# Mutating an antibody Fv against a Flavobacteriaceae HTH cro/C1-type protein

The target, an HTH cro/C1-type domain-containing protein from unclassified Flavobacteriaceae: MMSIHSRIEYIILQEKLSIAAFERQIGVGRNSLSTSLRKQSAISHEVITKIFEHFPRYSLDWILFGNKNPEDIEIEKLSAEIVSIIKQWRDLGAKNI

The starting Fv, with heavy (HC) and light (LC) chains each numbered sequentially: VH: EVQLVESGAEVVKPGASVKMSCKASGYTFDDYDIHWIKQTPGQGLEWIGAIYEDDGETSYTQKFKVKATLTSDKSSSTAYMQLSSLTSEDSAVYFCARDVFTLLKVMDYWGQGTSVTVSS VL: DIVMTQSPASLTVSLGQRATISCRASKSTGGDDDIGIHWYQQRPGQPPKLLIYLQEVRASGVPARFNGSGSGTDFTLNIHPVEEEDAATYYCQHPGTDPLTFGSGTKLEIK

Backbone model:
């Protein structure tokens, strides 16, 4: 099973960033994530939260637990739900105005 | 552009030491790890070890732990490898390579290689 | 140590045809870090060049005729259609923990 550390490096790879650039983008200290990834030490919930906040297309369930694919099912499902919600809001707003 | 430029070829006698360099340009040197790889005819590619940017630690394949010493100089963006107590089995081409990720071990750019010839 | 076995050791393919190179790991890439394998191309007199990483992702600037696939312990590099500049030795790499290991190489020649 892929570790949380390898899943985080997968995200960094998909975003086409160096680890250092990724640290800067999510707002963590230089080398703090790099050292944790290399040594496979604990990743704090604060760091995981910052990753999800900046790159929400990756499933939090996948990041934390490695369930399913990183984005194929979750992103497609979420995108369809978001589109449906937006259409419902527009339809309600149009009738109320 | 990303470049790794290695020092020139070495012809040395058995028992000597050699120190080769790998000068990086076109990227932030401190953001990436440097790996060293040995290439010989017939044995292909052998990983020697790496020097990690985050804390300066080194890691070596067991057979190279005594043979090789990896260092770096951040101010000159240069990594070094010293080989000691050379024998004819150390005659090879030695590459440095940049590692994009610390766990994925993807070496995306390689130096041109330093040829070492140990002559009897 | 993980042993990477490549086959064939050498391969001669006609221009425009398909070249298939196999790489087998002595252990799956499972464990704690099941990352997949990488492929490198080395033309004569040049250093290795990253070709494919994570078994199937092409490196920047690598043409679509290069395709990687595989699972578990068995991985394949396909080149179709083969072109003159593809004459090289190809190496697979297991990215596992110490030491990193490379396949023995497959020399591709174009006739």
């Amino acid at each position: 099973m892929m570790s949380i550390h390898s899943r985080i490096e997968y995200i960094i790879l998909q975003e086409k960033l160096s680890i250092a650039a990724f640290e800067r983008q999510i707002g963590v200290g230089r080398n703090s994530l790099s050292t944790s990834l290399r040594k496979q030490s604990a990743i704090s919930h604060e760091v995981i939260t910052k990753i999800f906040e900046h790159f929400p297309r990756y499933s939090l369930d996948w990041i934390l637990f490695g369930n399913k694919n990183p984005e194929d099912i979750e992103i497609e499902k979420l995108s369809a739900e978001i589109v449906s919600i937006i259409k419902q809001w527009r339809d309600l707003g149009a009738k109320n105005i | 552009e990303v470049q790794l430029v290695e020092s020139g070829a070495e012809v040395v006698k058995p028992g000597a030491s050699v120190k080769m360099s790998c000068k990086a340009s076109g990227y932030t040197f401190d953001d990436y790890d440097i790996h060293w790889i040995k290439q010989t005819p017939g044995q292909g590619l052998e990983w020697i070890g790496a020097i990690y940017e985050d804390d300066g630690e080194t890691s070596y394949t067991q057979k190279f732990k005594v043979k090789a010493t990896l260092t770096s100089d951040k101010s000159s963006s240069t990594a070094y490898m010293q080989l000691s107590s050379l024998t004819s089995e150390d005659s090879a081409v030695y590459f440095c390579a940049r590692d994009v990720f610390t766990l994925l071990k993807v070496m995306d750019y390689w130096g041109q290689g330093t040829s070492v010839t140990v002559s009897s | 140590d993980i042993v990477m076995t490549q086959s064939p050791a050498s391969l001669t393919v006609s221009l425009g045809q398909r070249a298939t190179i196999s790489c087998r790991a002595s252990k799956s890439t499972g464990g704690d870090d099941d990352i997949g394998i990488h492929w490198y191309q080395q033309r004569p007199g040049q250093p290795p060049k990253l070709l494919i990483y994570l078994q199937e992702v092409r490196a920047s600037g690598v043409p679509a005729r290069f395709n990687g696939s595989g699972s578990g312990t068995d991985f394949t590099l396909n080149i179709h259609p083969v072109e003159e500049e593809d004459a090289a030795t190809y190496y697979c790499q297991h990215p596992g923990t110490d030491p990193l290991t490379f396949g023995s190489g497959t020399k591709l020649e174009i006739k």

Every structure and outcome here is a computational prediction, with nothing measured in a lab.

## 1. HC Y52→R

Q: What does HC Y52→R, in CDR-H2, do to the starting design?

A: Predicted affinity stays about the same. The Fv has no reliable placement with either tyrosine or arginine, so contacts cannot be compared. The start remains the running best.

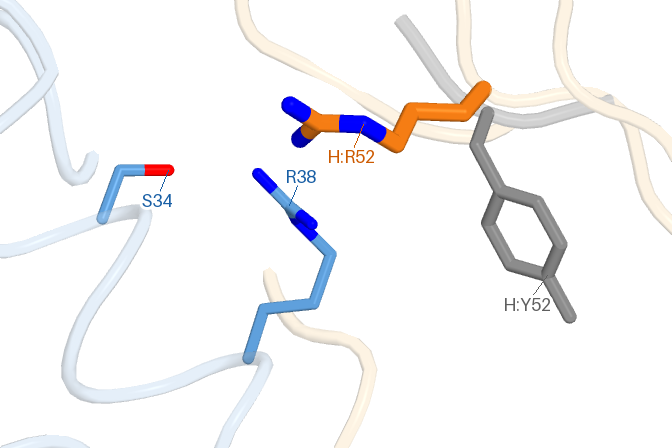
HC Y52→R near target S34 and R38, old binder overlaid on the new pose, with the old side chain gray, the new orange and target residues blue. The close-ups each come from a single predicted structure, whose polar contacts are dashed; a bond that most other predictions lack is treated as absent in the text.

## 2. HC D30→S + HC L104→E + LC L54→N

Q: How does HC D30→S + HC L104→E + LC L54→N fare?

A: It is expected to reduce affinity. Leucines in CDR-H3 and CDR-L2 turn polar, and CDR-H1 loses a charge. With the pose still uncertain, contacts offer no explanation.

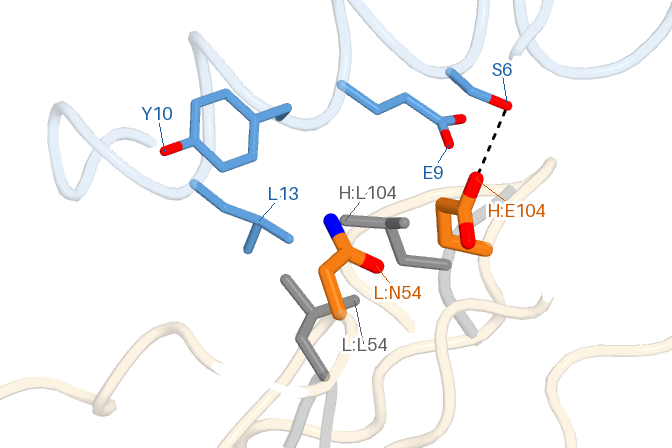
HC L104→E and LC L54→N with target S6, E9, Y10 and L13.

## 3. HC D30→W + HC F101→Y + LC L54→M

Q: What comes of HC D30→W + HC F101→Y + LC L54→M?

A: The modelled interface is essentially unchanged. These aromatic and hydrophobic replacements leave the Fv without a dependable pose, and none is kept.

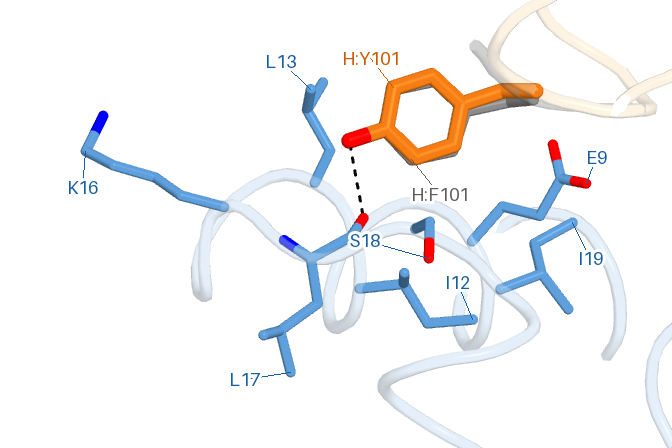
HC F101→Y with target E9, I12, L13 and I19.

## 4. LC G31→W

Q: Does LC G31→W, in CDR-L1, change anything?

A: Expected affinity holds level. Where the glycine design has no settled pose, the tryptophan lies against target Q40, but that contact brings no evident advantage.

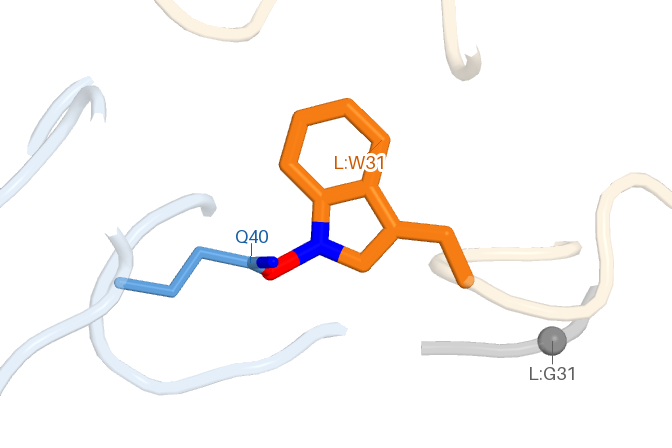
LC G31→W beside target Q40.

## 5. HC D31→R

Q: What follows from the CDR-H1 charge reversal HC D31→R?

A: The modelled interface deteriorates. Neither version docks convincingly, so contacts cannot say why. The start is still the running best.

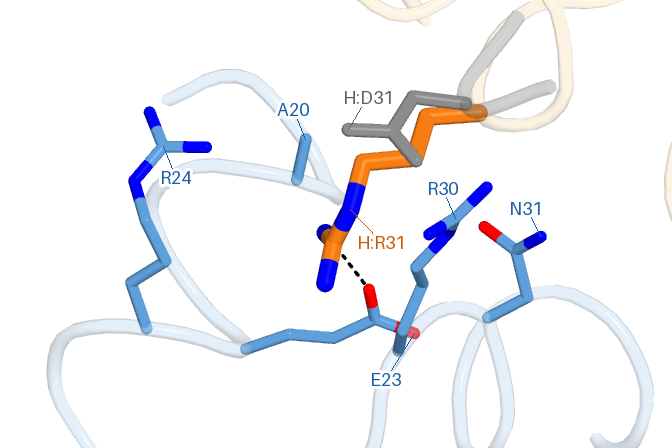
HC D31→R near target A20, R24 and R30, old binder overlaid on the new pose.

## 6. HC L104→F

Q: What is the effect of HC L104→F, in CDR-H3?

A: It is expected to enhance affinity, and the mutant becomes the running best. A defined pose replaces the uncertain one: HC F104 packs against target S6, E9 and Y10, and its backbone hydrogen-bonds to E9. The broad ring probably covers this helix face better than leucine does.

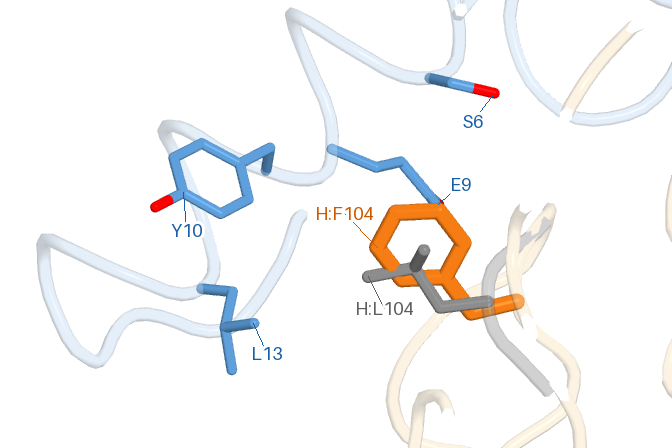
HC L104→F with target S6, E9, Y10 and L13.

## 7. LC V57→T

Q: Does LC V57→T, in CDR-L2, matter?

A: Predicted affinity hardly moves. Neither side chain makes lasting contact with the target. Elsewhere, the salt bridge from HC E53 to target R30 disappears at no apparent cost. Valine stays.

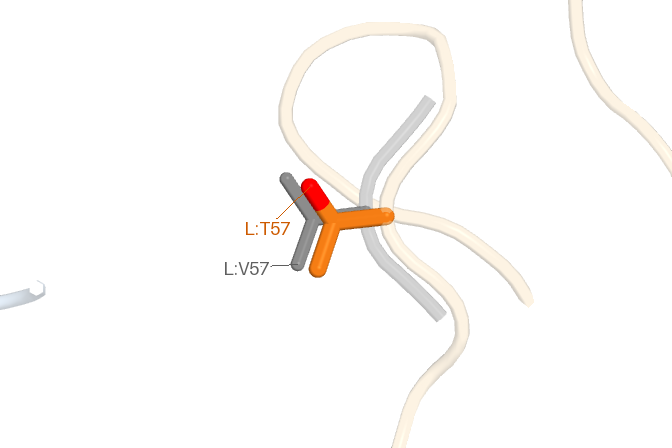
LC V57→T, with no target residue close enough to draw.

## 8. HC L103→N

Q: How does CDR-H3 respond to HC L103→N?

A: The modelled interface deteriorates. Leucine packs against target H5, S6, E9 and Q40. Asparagine keeps the backbone bond to E9 and adds hydrogen bonds to E9 and Q40, but packs only against E9.

The HC F104 backbone bond to target E9 and the HC E53 bridge to target R30 also go. The new polar bonds apparently cannot repay the lost nonpolar coverage.

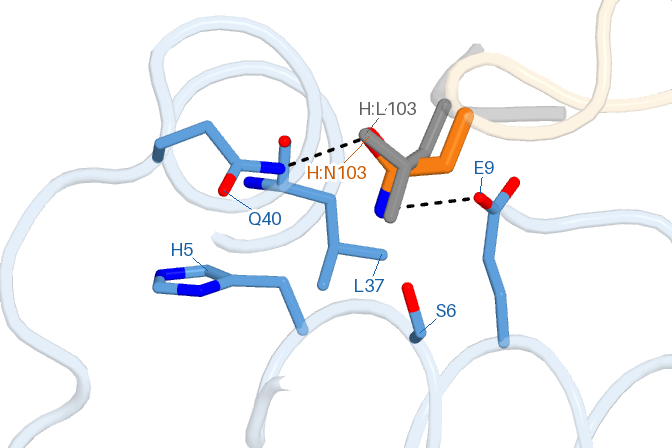
HC L103→N with target H5, S6, E9, L37 and Q40.

## 9. HC Y52→N + HC E53→P + HC F101→G

Q: Where does HC Y52→N + HC E53→P + HC F101→G lead?

A: To about the same predicted affinity, so it is not kept. HC 52 stops packing against target R38, and HC 53 gives up its bridge to R30. At HC 101, packing against target E9, I12 and L13 dwindles to a graze of E9 and I19.

The pose shifts. HC D54 trades target N31, S34 and T35 for a salt bridge to R30, while HC D31 hydrogen-bonds to target S18. These gains may offset the losses.

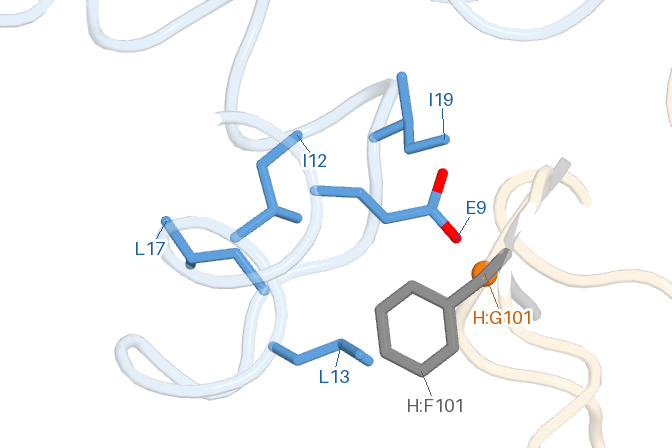
HC F101→G with target E9, I12, L13 and I19.

## 10. HC F101→M + HC T102→V

Q: What does HC F101→M + HC T102→V do in CDR-H3?

A: The modelled interface improves, and both mutations enter the running best. Methionine retains phenylalanine's contacts with target E9, I12 and L13 and also reaches I19. Valine, like threonine, packs against target I19, L37 and R38 and bonds to E9 through its backbone. HC D54 slips off target T35.

Replacing a hydroxyl with a methyl may suit the nonpolar I19 and L37, though neither mutation is tested alone.

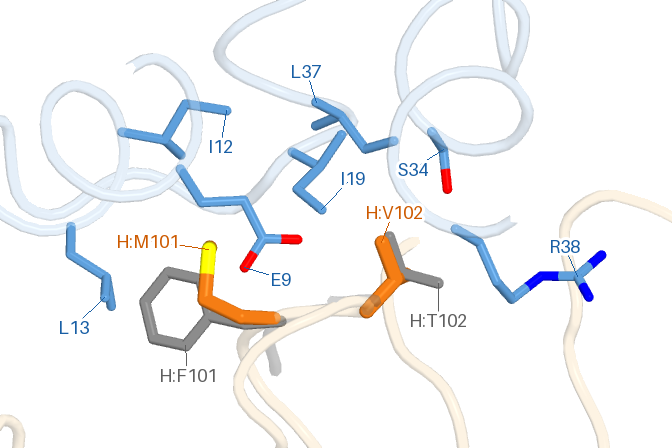
HC F101→M and HC T102→V with target E9, I12, L13, I19, L37 and R38.

## 11. LC D33→L

Q: And LC D33→L, in CDR-L1?

A: This is expected to enhance affinity and is carried forward. The contacts do not explain it: aspartate rests against target M2, whereas leucine has no persistent partner on the target.

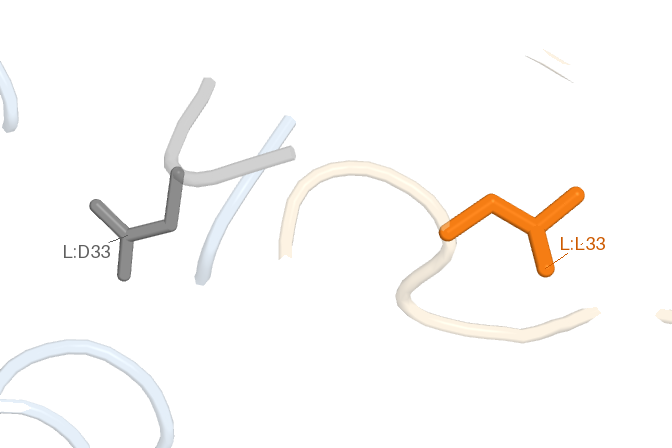
LC D33→L, old binder overlaid on the new pose, with no target residue near enough to show.

## 12. LC V57→T

Q: What does LC V57→T do on this updated background?

A: The modelled interface is much as before. Neither residue engages the target steadily, so the added hydroxyl finds no partner there and is not adopted.

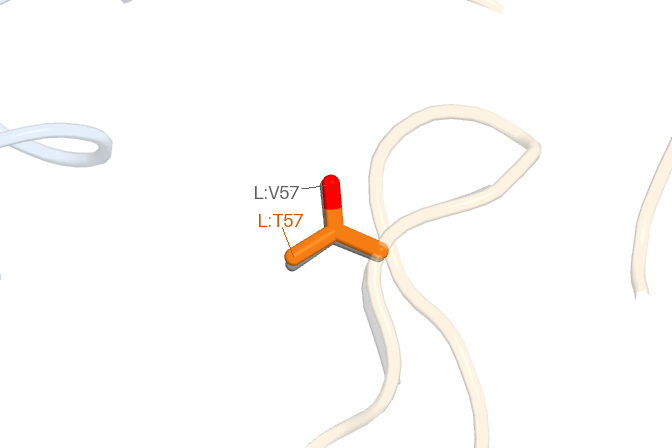
LC V57→T, with no target residue in drawing range.

## 13. HC L103→V

Q: What happens with HC L103→V?

A: Expected affinity is about equal, and leucine stays. Valine keeps the packing against target H5 and E9 and the backbone bond to E9, exchanging Q40 for S6 and L37. The bridges from HC D31 to target R24 and HC E57 to target R38 drop out, as does HC M101's contact with target I12. A smaller side chain seems tolerable here if it is nonpolar.

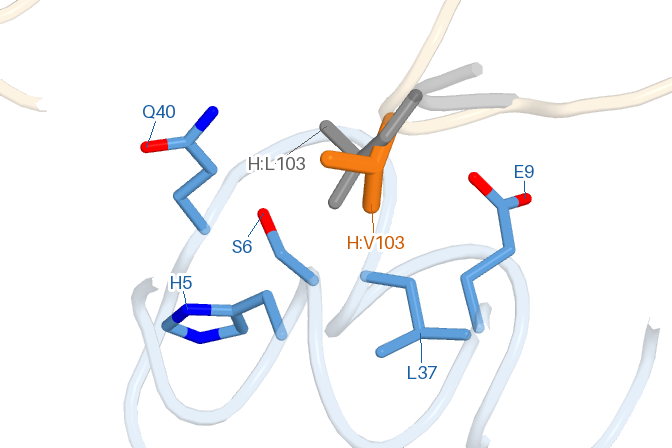
HC L103→V with target H5, S6, E9, L37 and Q40.

## 14. HC D30→N + HC D54→T

Q: What is the result of removing two negative charges with HC D30→N + HC D54→T?

A: Affinity is expected to fall. HC 30 keeps its backbone bond to target R30. At HC 54, threonine still packs against target N31 and gains a backbone bond to it, but loses the hydrogen bonds to T35, and the salt bridge to R38 becomes a hydrogen bond.

The bridges from HC D55 to target K39 and HC E57 to target R38 vanish too. Weaker charge pairing around CDR-H2 is the likely cause, although the mutations are not separated.

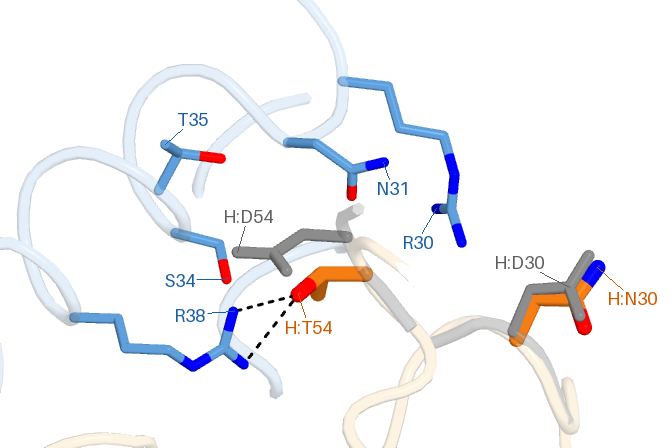
HC D30→N and HC D54→T with target R30, N31, T35 and R38.

## 15. HC M101→G + LC G31→E + LC I35→Y

Q: How does HC M101→G + LC G31→E + LC I35→Y compare?

A: The modelled interface improves, making this the running best. Glycine gives up methionine's packing and only brushes target E9 and I19. In CDR-L1, LC E31 meets target M1 and M2, which glycine does not, and LC Y35 packs against M2 and Y10, where isoleucine only skims M2.

HC V100 also gains target L13, and HC F104 gains target M2. Wider coverage of the target's N-terminal region plausibly outweighs the loss, but the credit belongs to the set.

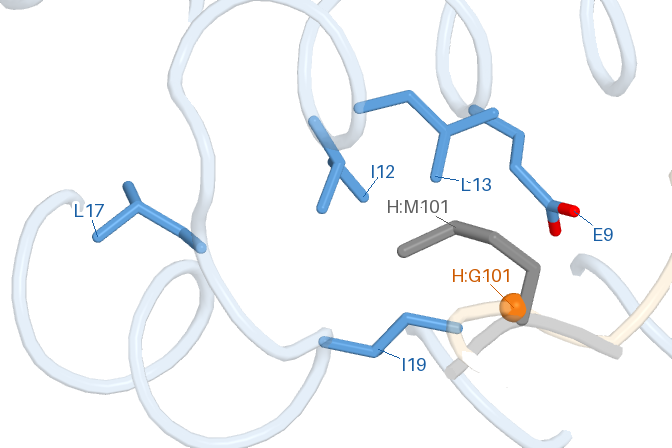
HC M101→G with target E9, I12, L13 and I19.

## 16. HC Y32→D + HC L103→R

Q: What do the charges introduced by HC Y32→D + HC L103→R bring?

A: They are expected to reduce affinity sharply. HC 32, in CDR-H1, goes from packing against target S18 to scarcely reaching it. Arginine at HC 103 hydrogen-bonds to target S6, packs against L37 and Q40 and keeps the backbone bond to E9, but loses leucine's packing against H5 and E9.

HC F104 comes off target M2 and Y10, and HC V106 replaces HC V100 against target L13. The long, charged arginine may unseat CDR-H3, though the lost tyrosine could also contribute.

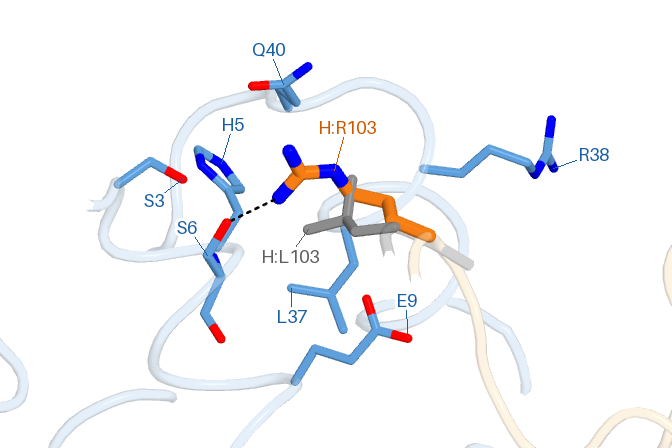
HC L103→R with target H5, S6, E9, L37 and Q40.

## 17. LC D32→S + LC V57→T + LC D98→G

Q: What about LC D32→S + LC V57→T + LC D98→G?

A: The mutant is expected to enhance affinity, and all three mutations are kept. LC 57, which just grazes target Q14 as valine, hydrogen-bonds to it as threonine. LC 32 loses its hydrogen bond to target S6 and only skirts M2, while HC F104 leaves M2. LC 98, in CDR-L3, makes no stable contact either way.

The Q14 bond may help, but LC V57→T alone is neutral on earlier backgrounds, and removing the aspartates could matter as well.

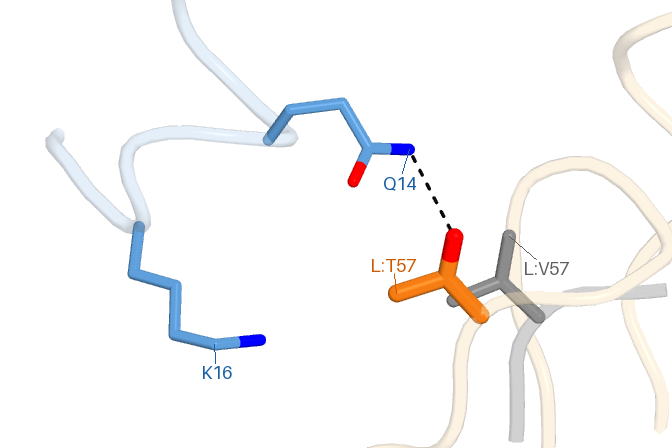
LC V57→T with target Q14 and K16.

## The overall best

Mutant 17 is the overall best, with a confidently modelled interface and a large predicted improvement over the start. It carries HC F101→G + HC T102→V + HC L104→F + LC G31→E + LC D32→S + LC D33→L + LC I35→Y + LC V57→T + LC D98→G.

Its sequence: VH: EVQLVESGAEVVKPGASVKMSCKASGYTFDDYDIHWIKQTPGQGLEWIGAIYEDDGETSYTQKFKVKATLTSDKSSSTAYMQLSSLTSEDSAVYFCARDVGVLFKVMDYWGQGTSVTVSS VL: DIVMTQSPASLTVSLGQRATISCRASKSTGESLDYGIHWYQQRPGQPPKLLIYLQETRASGVPARFNGSGSGTDFTLNIHPVEEEDAATYYCQHPGTGPLTFGSGTKLEIK

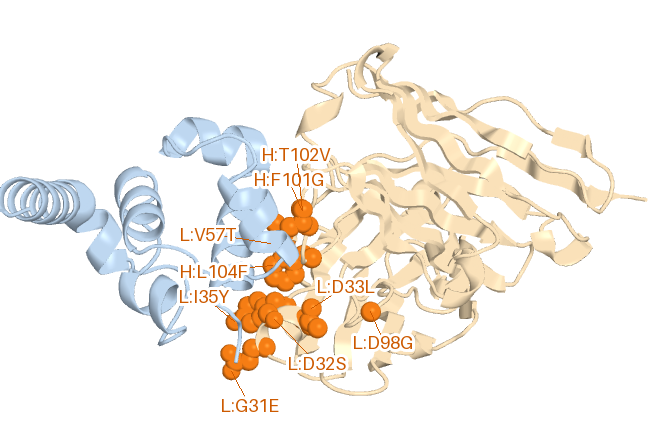
The whole final complex, target pale blue and binder pale orange, with side chains that differ from the start as orange spheres.

## What this target wants

The predictions favor a nonpolar CDR-H3 whose backbone hydrogen-bonds to target E9 at HC 102–104. They favor phenylalanine at HC 104 against target S6, Y10 and L13, leucine or valine at HC 103 against H5 and L37, and valine at HC 102 against I19, L37 and R38. HC 101 can do without a side chain.

Acidic residues suit the target's basic patches: HC D31 pairs with target R24 and R30, HC E53 with R30, HC D54 with R38, and HC D55 and E57 with R38 and K39.

Light-chain aromatic and nonpolar residues extend the interface, with LC Y35 against target M2 and Y10, and LC Y53 and L54 against L13. Hydroxyls on LC Y53 and T57 reach target K16 and Q14.

The predictions disfavor asparagine at HC 103 and arginine at HC 31. Less certainly, since they come only in combinations, they argue against charges at HC 32, 103 and 104 and against neutralizing HC D54. Extra hydrogen bonds are not expected to make up for lost CDR-H3 packing.